Biochemist: The target is a Streptomyces ANTAR domain-containing protein: MAAAPELEVVQVLADAAALGLQNRRAYTRCRTLSGQLQEALSSRVRIEQAKGMLAERWGVRADQAFVALRQYARRRRLALDRAAGMVIEGAAADAELRREIDEGPEGPAWSPGHQGV
The starting antibody Fv, numbered sequentially along each chain, is: VH: DVQLQESGPSLVKPSQTLSLTCSVTGDSIARRLNSWIRKFPGNRLEYMGYVSYLGDTNYNPSLKSRISITRDTSKNQYYLDLNSVTTEDTATYYCANRGGVYWGQGTLVTVSA VL: DIVLTQSPATLSVTPGNSVSLSCRASQSVNEILHWYQQKSHESPRLLIKYTTERNSGIPSRFSGSGSGTDFTLSINSVETEDFGMYFCQQRQSNPYTFGGGTKLEIK

The two are predicted to dock like this:
Amino acid sequence: MAAAPELEVVQVLADAAALGLQNRRAYTRCRTLSGQLQEALSSRVRIEQAKGMLAERWGVRADQAFVALRQYARRRRLALDRAAGMVIEGAAADAELRREIDEGPEGPAWSPGHQGV
Amino acid sequence: DVQLQESGPSLVKPSQTLSLTCSVTGDSIARRLNSWIRKFPGNRLEYMGYVSYLGDTNYNPSLKSRISITRDTSKNQYYLDLNSVTTEDTATYYCANRGGVYWGQGTLVTVSA
Amino acid sequence: DIVLTQSPATLSVTPGNSVSLSCRASQSVNEILHWYQQKSHESPRLLIKYTTERNSGIPSRFSGSGSGTDFTLSINSVETEDFGMYFCQQRQSNPYTFGGGTKLEIK
Repeated sequence: MAAAPELEVVQVLADAAALGLQNRRAYTRCRTLSGQLQEALSSRVRIEQAKGMLAERWGVRADQAFVALRQYARRRRLALDRAAGMVIEGAAADAELRREIDEGPEGPAWSPGHQGV
Repeated sequence: DVQLQESGPSLVKPSQTLSLTCSVTGDSIARRLNSWIRKFPGNRLEYMGYVSYLGDTNYNPSLKSRISITRDTSKNQYYLDLNSVTTEDTATYYCANRGGVYWGQGTLVTVSA
Repeated sequence: DIVLTQSPATLSVTPGNSVSLSCRASQSVNEILHWYQQKSHESPRLLIKYTTERNSGIPSRFSGSGSGTDFTLSINSVETEDFGMYFCQQRQSNPYTFGGGTKLEIK
């Protein structure tokens, strides 16, 4: 019938521990999300820079340069931001990049409407 | 097997607009960079411009104020309009695509009064 | 504008001999240099694209070399059907330009 003081203390400690675990999980999720957002922004910046460099180099619109970059990445089986990095570093062969503009994109699966979402 | 064929008038008067059609079979122009090239008397070739697979155009700056290249993907045709022609526009006109892999047979257009 | 200078203007050769045709650009076109053949009353025919790559169906006696500003089309053992005009083209930058051509004729 008398409430055990030790049980009340244990319950308070369990509640505090539960809150601590909840806070740690929330912090870990936030940190993970922040890192994912940073990487996505960095990837986008590289892609936009490569597009601009190719568009300026060839005197074409950025959309045409993007098609060339995307198809280069597809042929090389590279992530798009990796291909963009190669353009920025001068490691990508100009003729290989240019082919998609001159000859048109590969195959019937190509679509001009890709928005990159 | 892809085929391109130019059509249009063979004689145009000065100051008028030269209008040509390129009809394409065996491939879709919607996926290609579709070009016009002309060859003057004396074997000089001039790249006039293109309409891209995105619908964008790119013109030789020497023609920029006079040239228009358009397309109709439903008819698989693309077109050249050259305004305000002079006798110096007398040439054989070619359509071509895929970076010059395919060419039409060419059509001679004479500009004279 | 990138000027392409082709030399010689005319090249006379006996069938069976080999020849080299020169195309020189006023500024670098990297590797974006193409070669065409045009015979009388025909459309241009793409021989070599991107300096060295033979177009489909082009005989192996045709080859291309060079880089930057200095380019060569070589024809090993010229055949009678090879006579005609040869043009180089750059597509590095707008406007795309052609050379003035080399006429290959029978000696």
Where is the site?

Structural biologist: It spans the target's helical residues Arg57, Trp58, Asp63, Gln64, Val67, Asp94, Ala95 and Arg98 to Glu103, plus loops Gly59 to Arg61 and Gly104 to Glu106. All structures and binding effects here are computed estimates, not measurements.

Biochemist: What does heavy-chain Y50T + light-chain I32V do?

Structural biologist: It is predicted to diminish binding relative to the parent, here the starting design. Heavy-chain Tyr50 hydrogen-bonds to target Gln64, and light-chain Ile32 rests against target Ala95 and Arg98. Shorter side chains may fall short, though the new pose is uncertain.

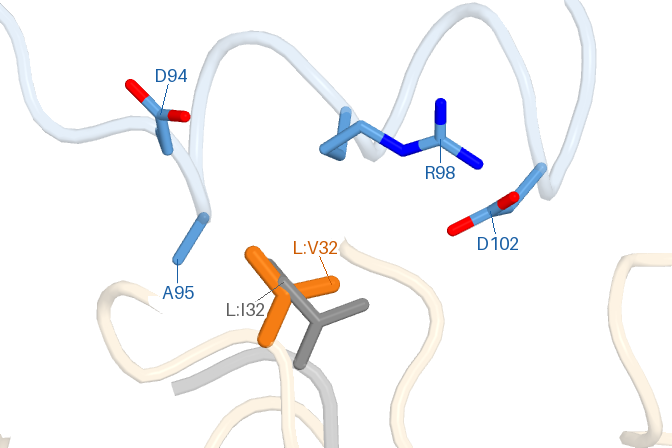
Light-chain I32V (old side chain gray, new orange) beside target Ala95 and Arg98 (blue). Throughout, dashed lines are the polar contacts of just the one model drawn; the text goes by what most predictions agree on, which may be fewer bonds.

Biochemist: And light-chain N30R + K49H?

Structural biologist: Expect it to hurt badly. Light-chain Asn30 only grazes target Asp94, but framework Lys49 forms a salt bridge with target Glu103. Shorter, mostly neutral histidine probably cannot replace it, though no reliable pose emerges.

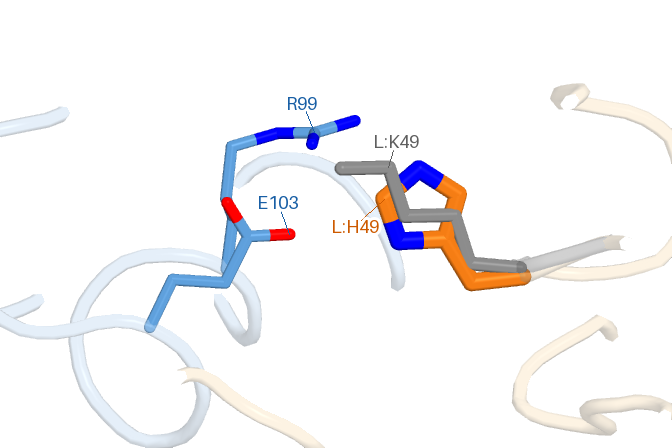
Light-chain K49H, overlaid on the parent's pose, near target Arg99 and Glu103.

Biochemist: What about heavy-chain Y50K + L54M?

Structural biologist: That is expected to reduce affinity, leaving the placement unclear. Lysine lacks the ring that lies against target Gln64, and flexible methionine may fit less snugly than leucine among target Asp63, Gln64, Val67 and Trp110.

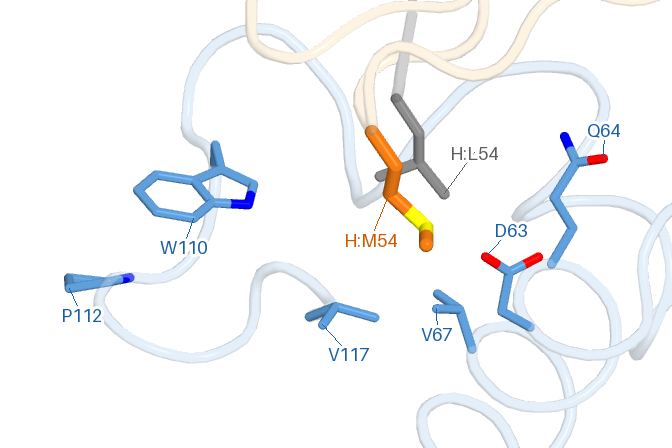
Heavy-chain L54M among target Asp63, Gln64, Val67 and Trp110.

Biochemist: Light-chain R91Y + Y96F?

Structural biologist: This design is predicted to be very harmful. In the parent's CDR-L3, Arg91 pairs with target Asp102 and Tyr96 hydrogen-bonds to target Arg98. No dependable pose results, but losing the charge and the hydroxyl could explain it.

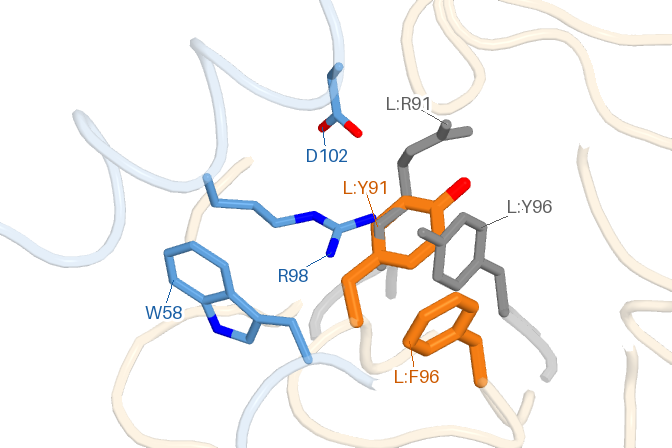
Light-chain R91Y + Y96F beside target Trp58, Arg98 and Asp102.

Biochemist: How does heavy-chain Y50W + Y53F fare?

Structural biologist: It is expected to hurt. Both positions stay aromatic but lose their hydroxyls, and the parent's tyrosines hydrogen-bond to target Gln64 and the Glu100 backbone, respectively. Rings alone may not suffice, though the geometry is unresolved.

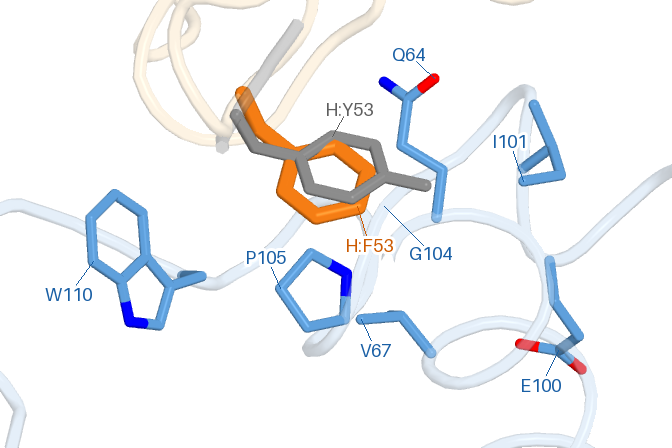
Heavy-chain Y53F near target Val67, Glu100 and Pro105.

Biochemist: And heavy-chain L33W + light-chain S93G?

Structural biologist: Binding is predicted to diminish sharply, with no trustworthy pose. Heavy-chain Leu33 sits against target Ile101, where tryptophan may be too large. Light-chain Ser93 only brushes target Trp58, but glycine could loosen its loop.

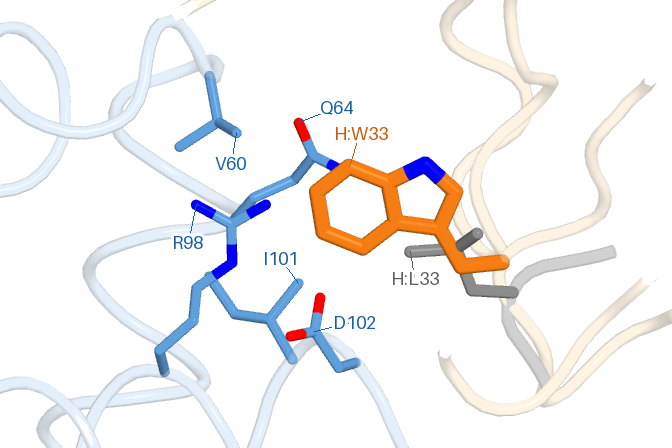
Heavy-chain L33W near target Val60, Ile101 and Asp102.

Biochemist: What of heavy-chain D56N + light-chain N30S?

Structural biologist: It is predicted to boost binding and becomes the parent. Heavy-chain Asn56 gives up aspartate's salt bridge with target Arg61, but still rests against it, reaches Gln64 and hydrogen-bonds to Asp63. A neutral amide plausibly suits these mixed charges. Light-chain Ser30, like asparagine, hardly meets target Asp94, though its share cannot be separated.

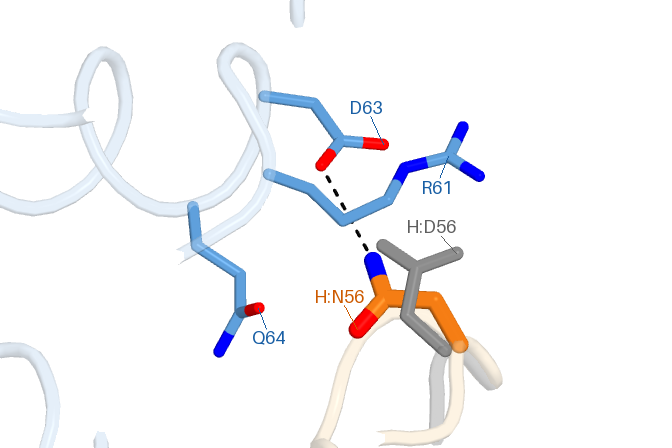
Heavy-chain D56N beside target Arg61, Asp63 and Gln64.

Biochemist: Then heavy-chain Y53P + N56R?

Structural biologist: The pair is expected to reduce affinity. Proline loses tyrosine's contacts with target Val67, Gly104 and Pro105. The new arginine bridges to target Asp63 but sits near like-charged Arg61. Heavy-chain Leu54 also stops packing against target Trp110, as does light-chain Arg91 against target Asp102.

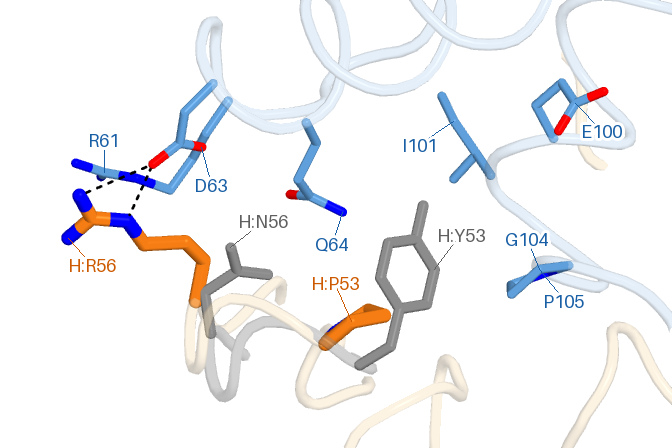
Heavy-chain Y53P + N56R near target Arg61, Asp63 and Pro105.

Biochemist: Heavy-chain R98Y + light-chain Y50F?

Structural biologist: This is predicted to be helpful, so both substitutions carry forward. In CDR-H3, Tyr98 still lies against target Glu103, with a hydrogen bond to Glu106 replacing the salt bridge. Light-chain Phe50 loses the hydrogen bond to target Asp102 but keeps covering Ala95, Arg98 and Arg99. The gain may be indirect: heavy-chain Tyr53 now bonds to the target's Ile101 backbone, and light-chain Ile32 reaches target Trp58.

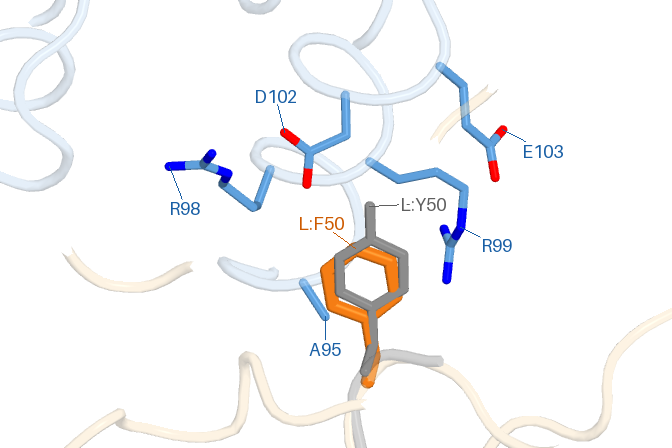
Light-chain Y50F beside target Ala95, Arg98, Arg99 and Asp102.

Biochemist: What about heavy-chain R31W + light-chain Q92E?

Structural biologist: It is expected to hurt severely. Heavy-chain Arg31 only skims the target around Pro105, and light-chain Gln92 is similarly marginal near target Arg57 and Trp58. Without a credible new pose, these faint contacts don't explain the drop.

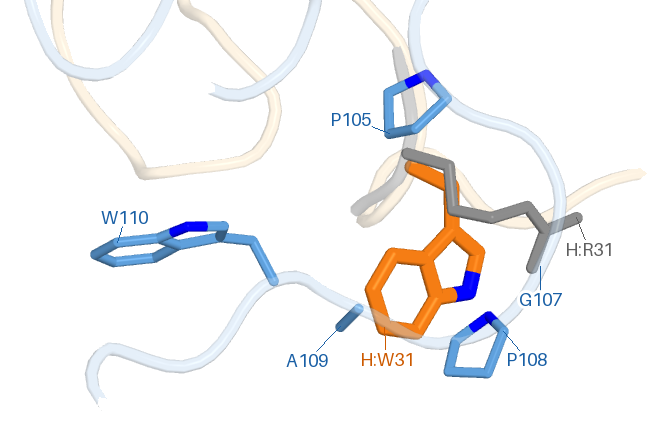
Heavy-chain R31W, overlaid on the parent's pose, near target Pro105 and Trp110.

Biochemist: And heavy-chain R31Q + R32K?

Structural biologist: That is predicted to diminish binding greatly, and its pose is uncertain. Heavy-chain Arg32 hydrogen-bonds to the target backbone at Glu103 and Pro105 and pairs with Glu106. Lysine keeps the charge but probably cannot span that network, while glutamine removes a neighboring positive charge.

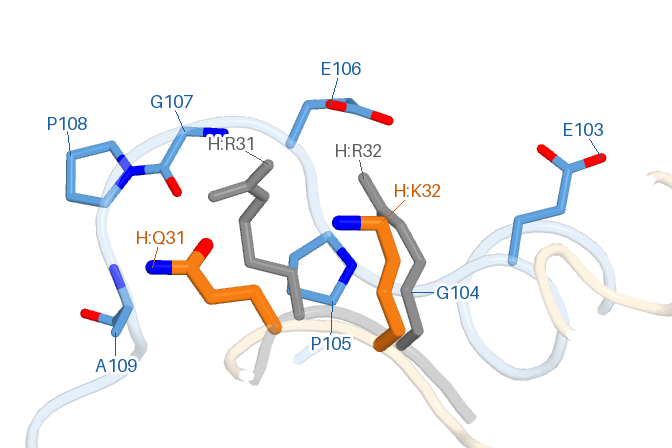
Heavy-chain R31Q + R32K, overlaid on the parent's pose, along target Glu103 to Glu106.

Biochemist: Heavy-chain R32V + light-chain R91Q?

Structural biologist: Affinity is expected to be much reduced. Valine cannot make heavy-chain Arg32's side-chain bonds. Light-chain Arg91 bonds through its backbone to target Arg98, which glutamine might preserve, but its charge near target Asp102 disappears. No firm pose settles which matters more.

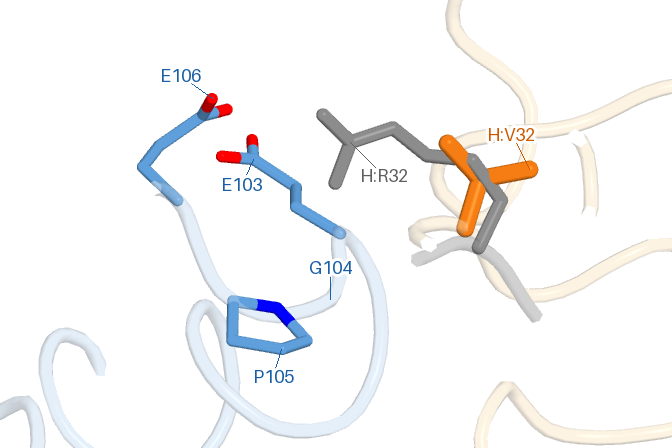
Heavy-chain R32V, overlaid on the parent's pose, near target Glu103, Pro105 and Glu106.

Biochemist: How about light-chain I32F + F50H?

Structural biologist: The prediction is that it is very harmful, with no settled pose. Phenylalanine may crowd isoleucine's place against target Trp58 and Arg98, while smaller, polar histidine may cover target Ala95, Arg98 and Arg99 poorly.

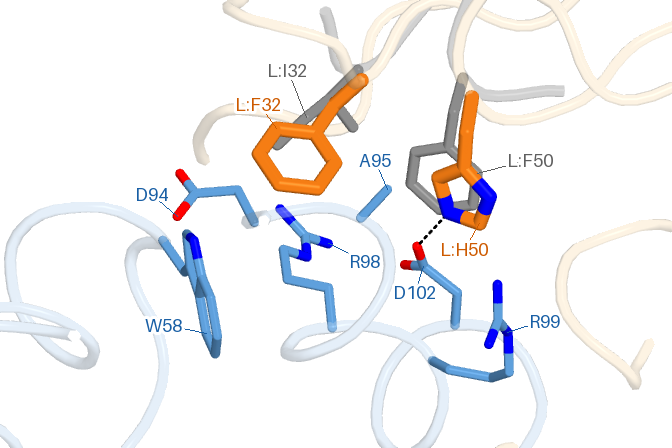
Light-chain I32F + F50H near target Trp58, Ala95, Arg98 and Arg99.

Biochemist: And heavy-chain Y53L + G99K?

Structural biologist: Expect it to hurt greatly. Leucine lacks the ring and hydroxyl that engage target Val67, Pro105 and Ile101. Heavy-chain Gly99 bonds backbone to backbone with target Asp102, perhaps leaving no room for lysine, though the new arrangement is unclear.

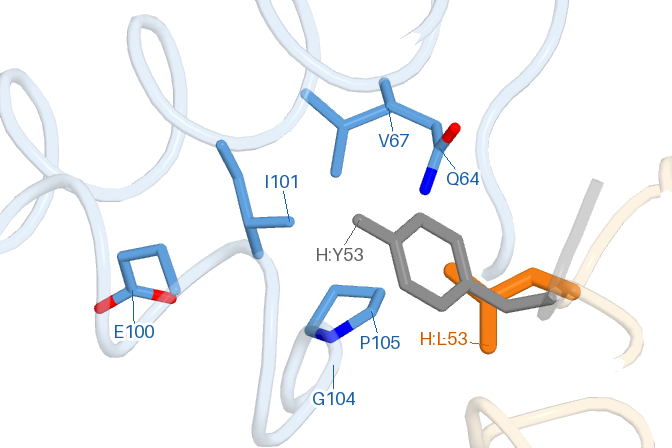
Heavy-chain Y53L, overlaid on the parent's pose, near target Val67, Ile101 and Pro105.

Biochemist: What does heavy-chain Y98F + light-chain Q92E do?

Structural biologist: It is expected to enhance affinity and becomes the parent. Heavy-chain Phe98 stays against target Glu103 without the hydrogen bond to Glu106. Light-chain Glu92 turns a marginal contact into a salt bridge with target Arg57 and a hydrogen bond to Trp58, and light-chain Ser30 now bonds to that arginine too. This suggests heavy-chain R31W drove the earlier predicted loss, though neither substitution appears alone.

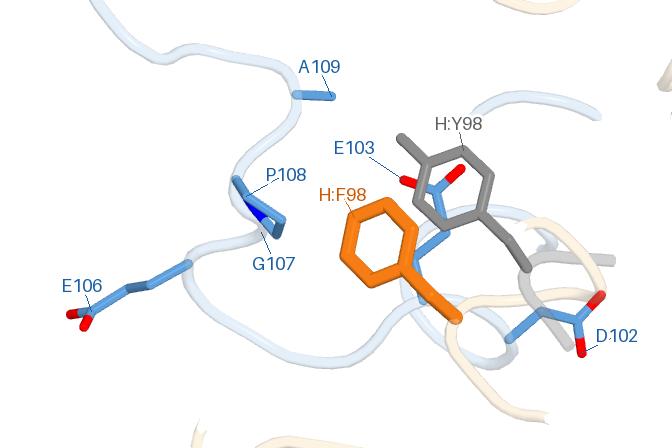
Heavy-chain Y98F beside target Glu103 and Glu106.

Biochemist: Heavy-chain R31F + Y53T?

Structural biologist: It is predicted to diminish binding steeply, without a convincing pose. Threonine probably cannot fill tyrosine's space between target Val67 and Pro105. Heavy-chain Arg31 makes little contact, but its charge may suit the nearby target glutamates.

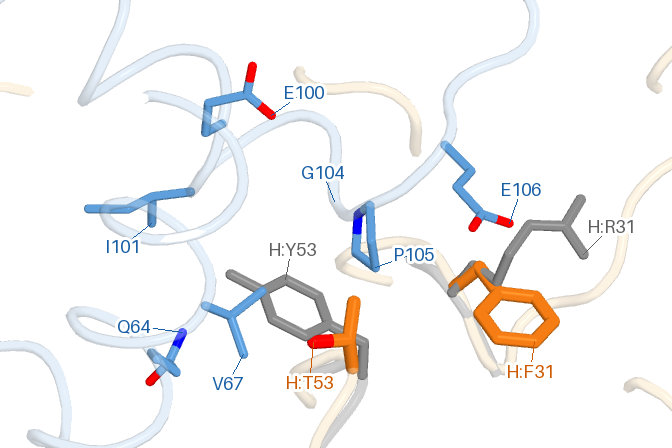
Heavy-chain R31F + Y53T, overlaid on the parent's pose, near target Val67, Pro105 and Glu106.

Biochemist: And heavy-chain S28Y + light-chain S30N?

Structural biologist: This is predicted to be harmless but no better, so the parent stays. Heavy-chain Tyr28 reaches target Trp110 and the Ser111 backbone, where serine had no stable contact. However, light-chain Asn30 loses serine's hydrogen bond to target Arg57, and light-chain Ile32 leaves target Trp58. Gains and losses may cancel.

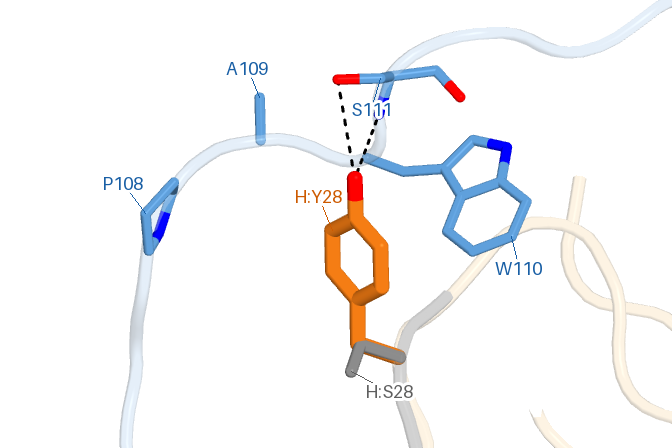
Heavy-chain S28Y, with the parent overlaid on the new pose, beside target Trp110 and Ser111.

Biochemist: Which design is best overall?

Structural biologist: The one carrying heavy-chain D56N + R98F and light-chain N30S + Y50F + Q92E. It is predicted to bind far better than the start, with a confidently modelled interface: VH: DVQLQESGPSLVKPSQTLSLTCSVTGDSIARRLNSWIRKFPGNRLEYMGYVSYLGNTNYNPSLKSRISITRDTSKNQYYLDLNSVTTEDTATYYCANFGGVYWGQGTLVTVSA VL: DIVLTQSPATLSVTPGNSVSLSCRASQSVSEILHWYQQKSHESPRLLIKFTTERNSGIPSRFSGSGSGTDFTLSINSVETEDFGMYFCQQRESNPYTFGGGTKLEIK

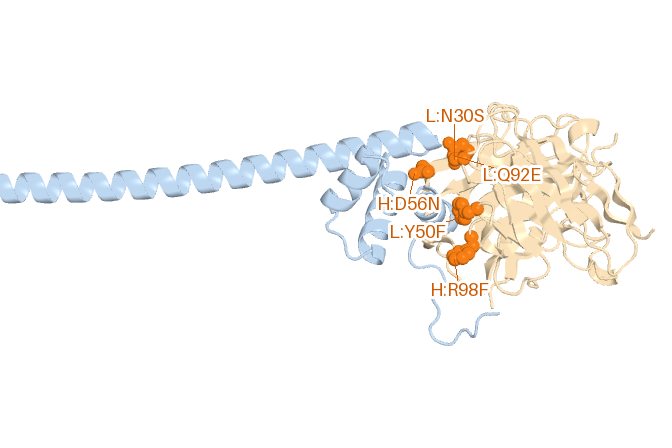
The final complex, target pale blue and binder pale orange, with substituted side chains as orange spheres.

Biochemist: So what does this target want?

Structural biologist: Because substitutions come in pairs, individual roles are inferences. On the heavy chain, the predictions favor Arg32 and a small Gly99 against the target's Asp102 to Pro105 backbone, tyrosines at 50 and 53 that both pack and hydrogen-bond, and leucines at 33 and 54 against target Ile101 and Val67. They also favor neutral Asn56 between target Arg61 and Asp63, and an aromatic ring at 98 against target Glu103.

On the light chain, they favor complementary charges: Lys49 for target Glu103, Glu53 for Arg99, Arg91 for Asp102, and Glu92, supported by Ser30, for Arg57. Light-chain Ile32, Phe50 and Tyr96 surround target Arg98.

They disfavor bulky rings at heavy-chain 33 or light-chain 32, replacing either heavy-chain tyrosine, and removing heavy-chain Arg31, Arg32 or light-chain Arg91, even where direct contact looks slight.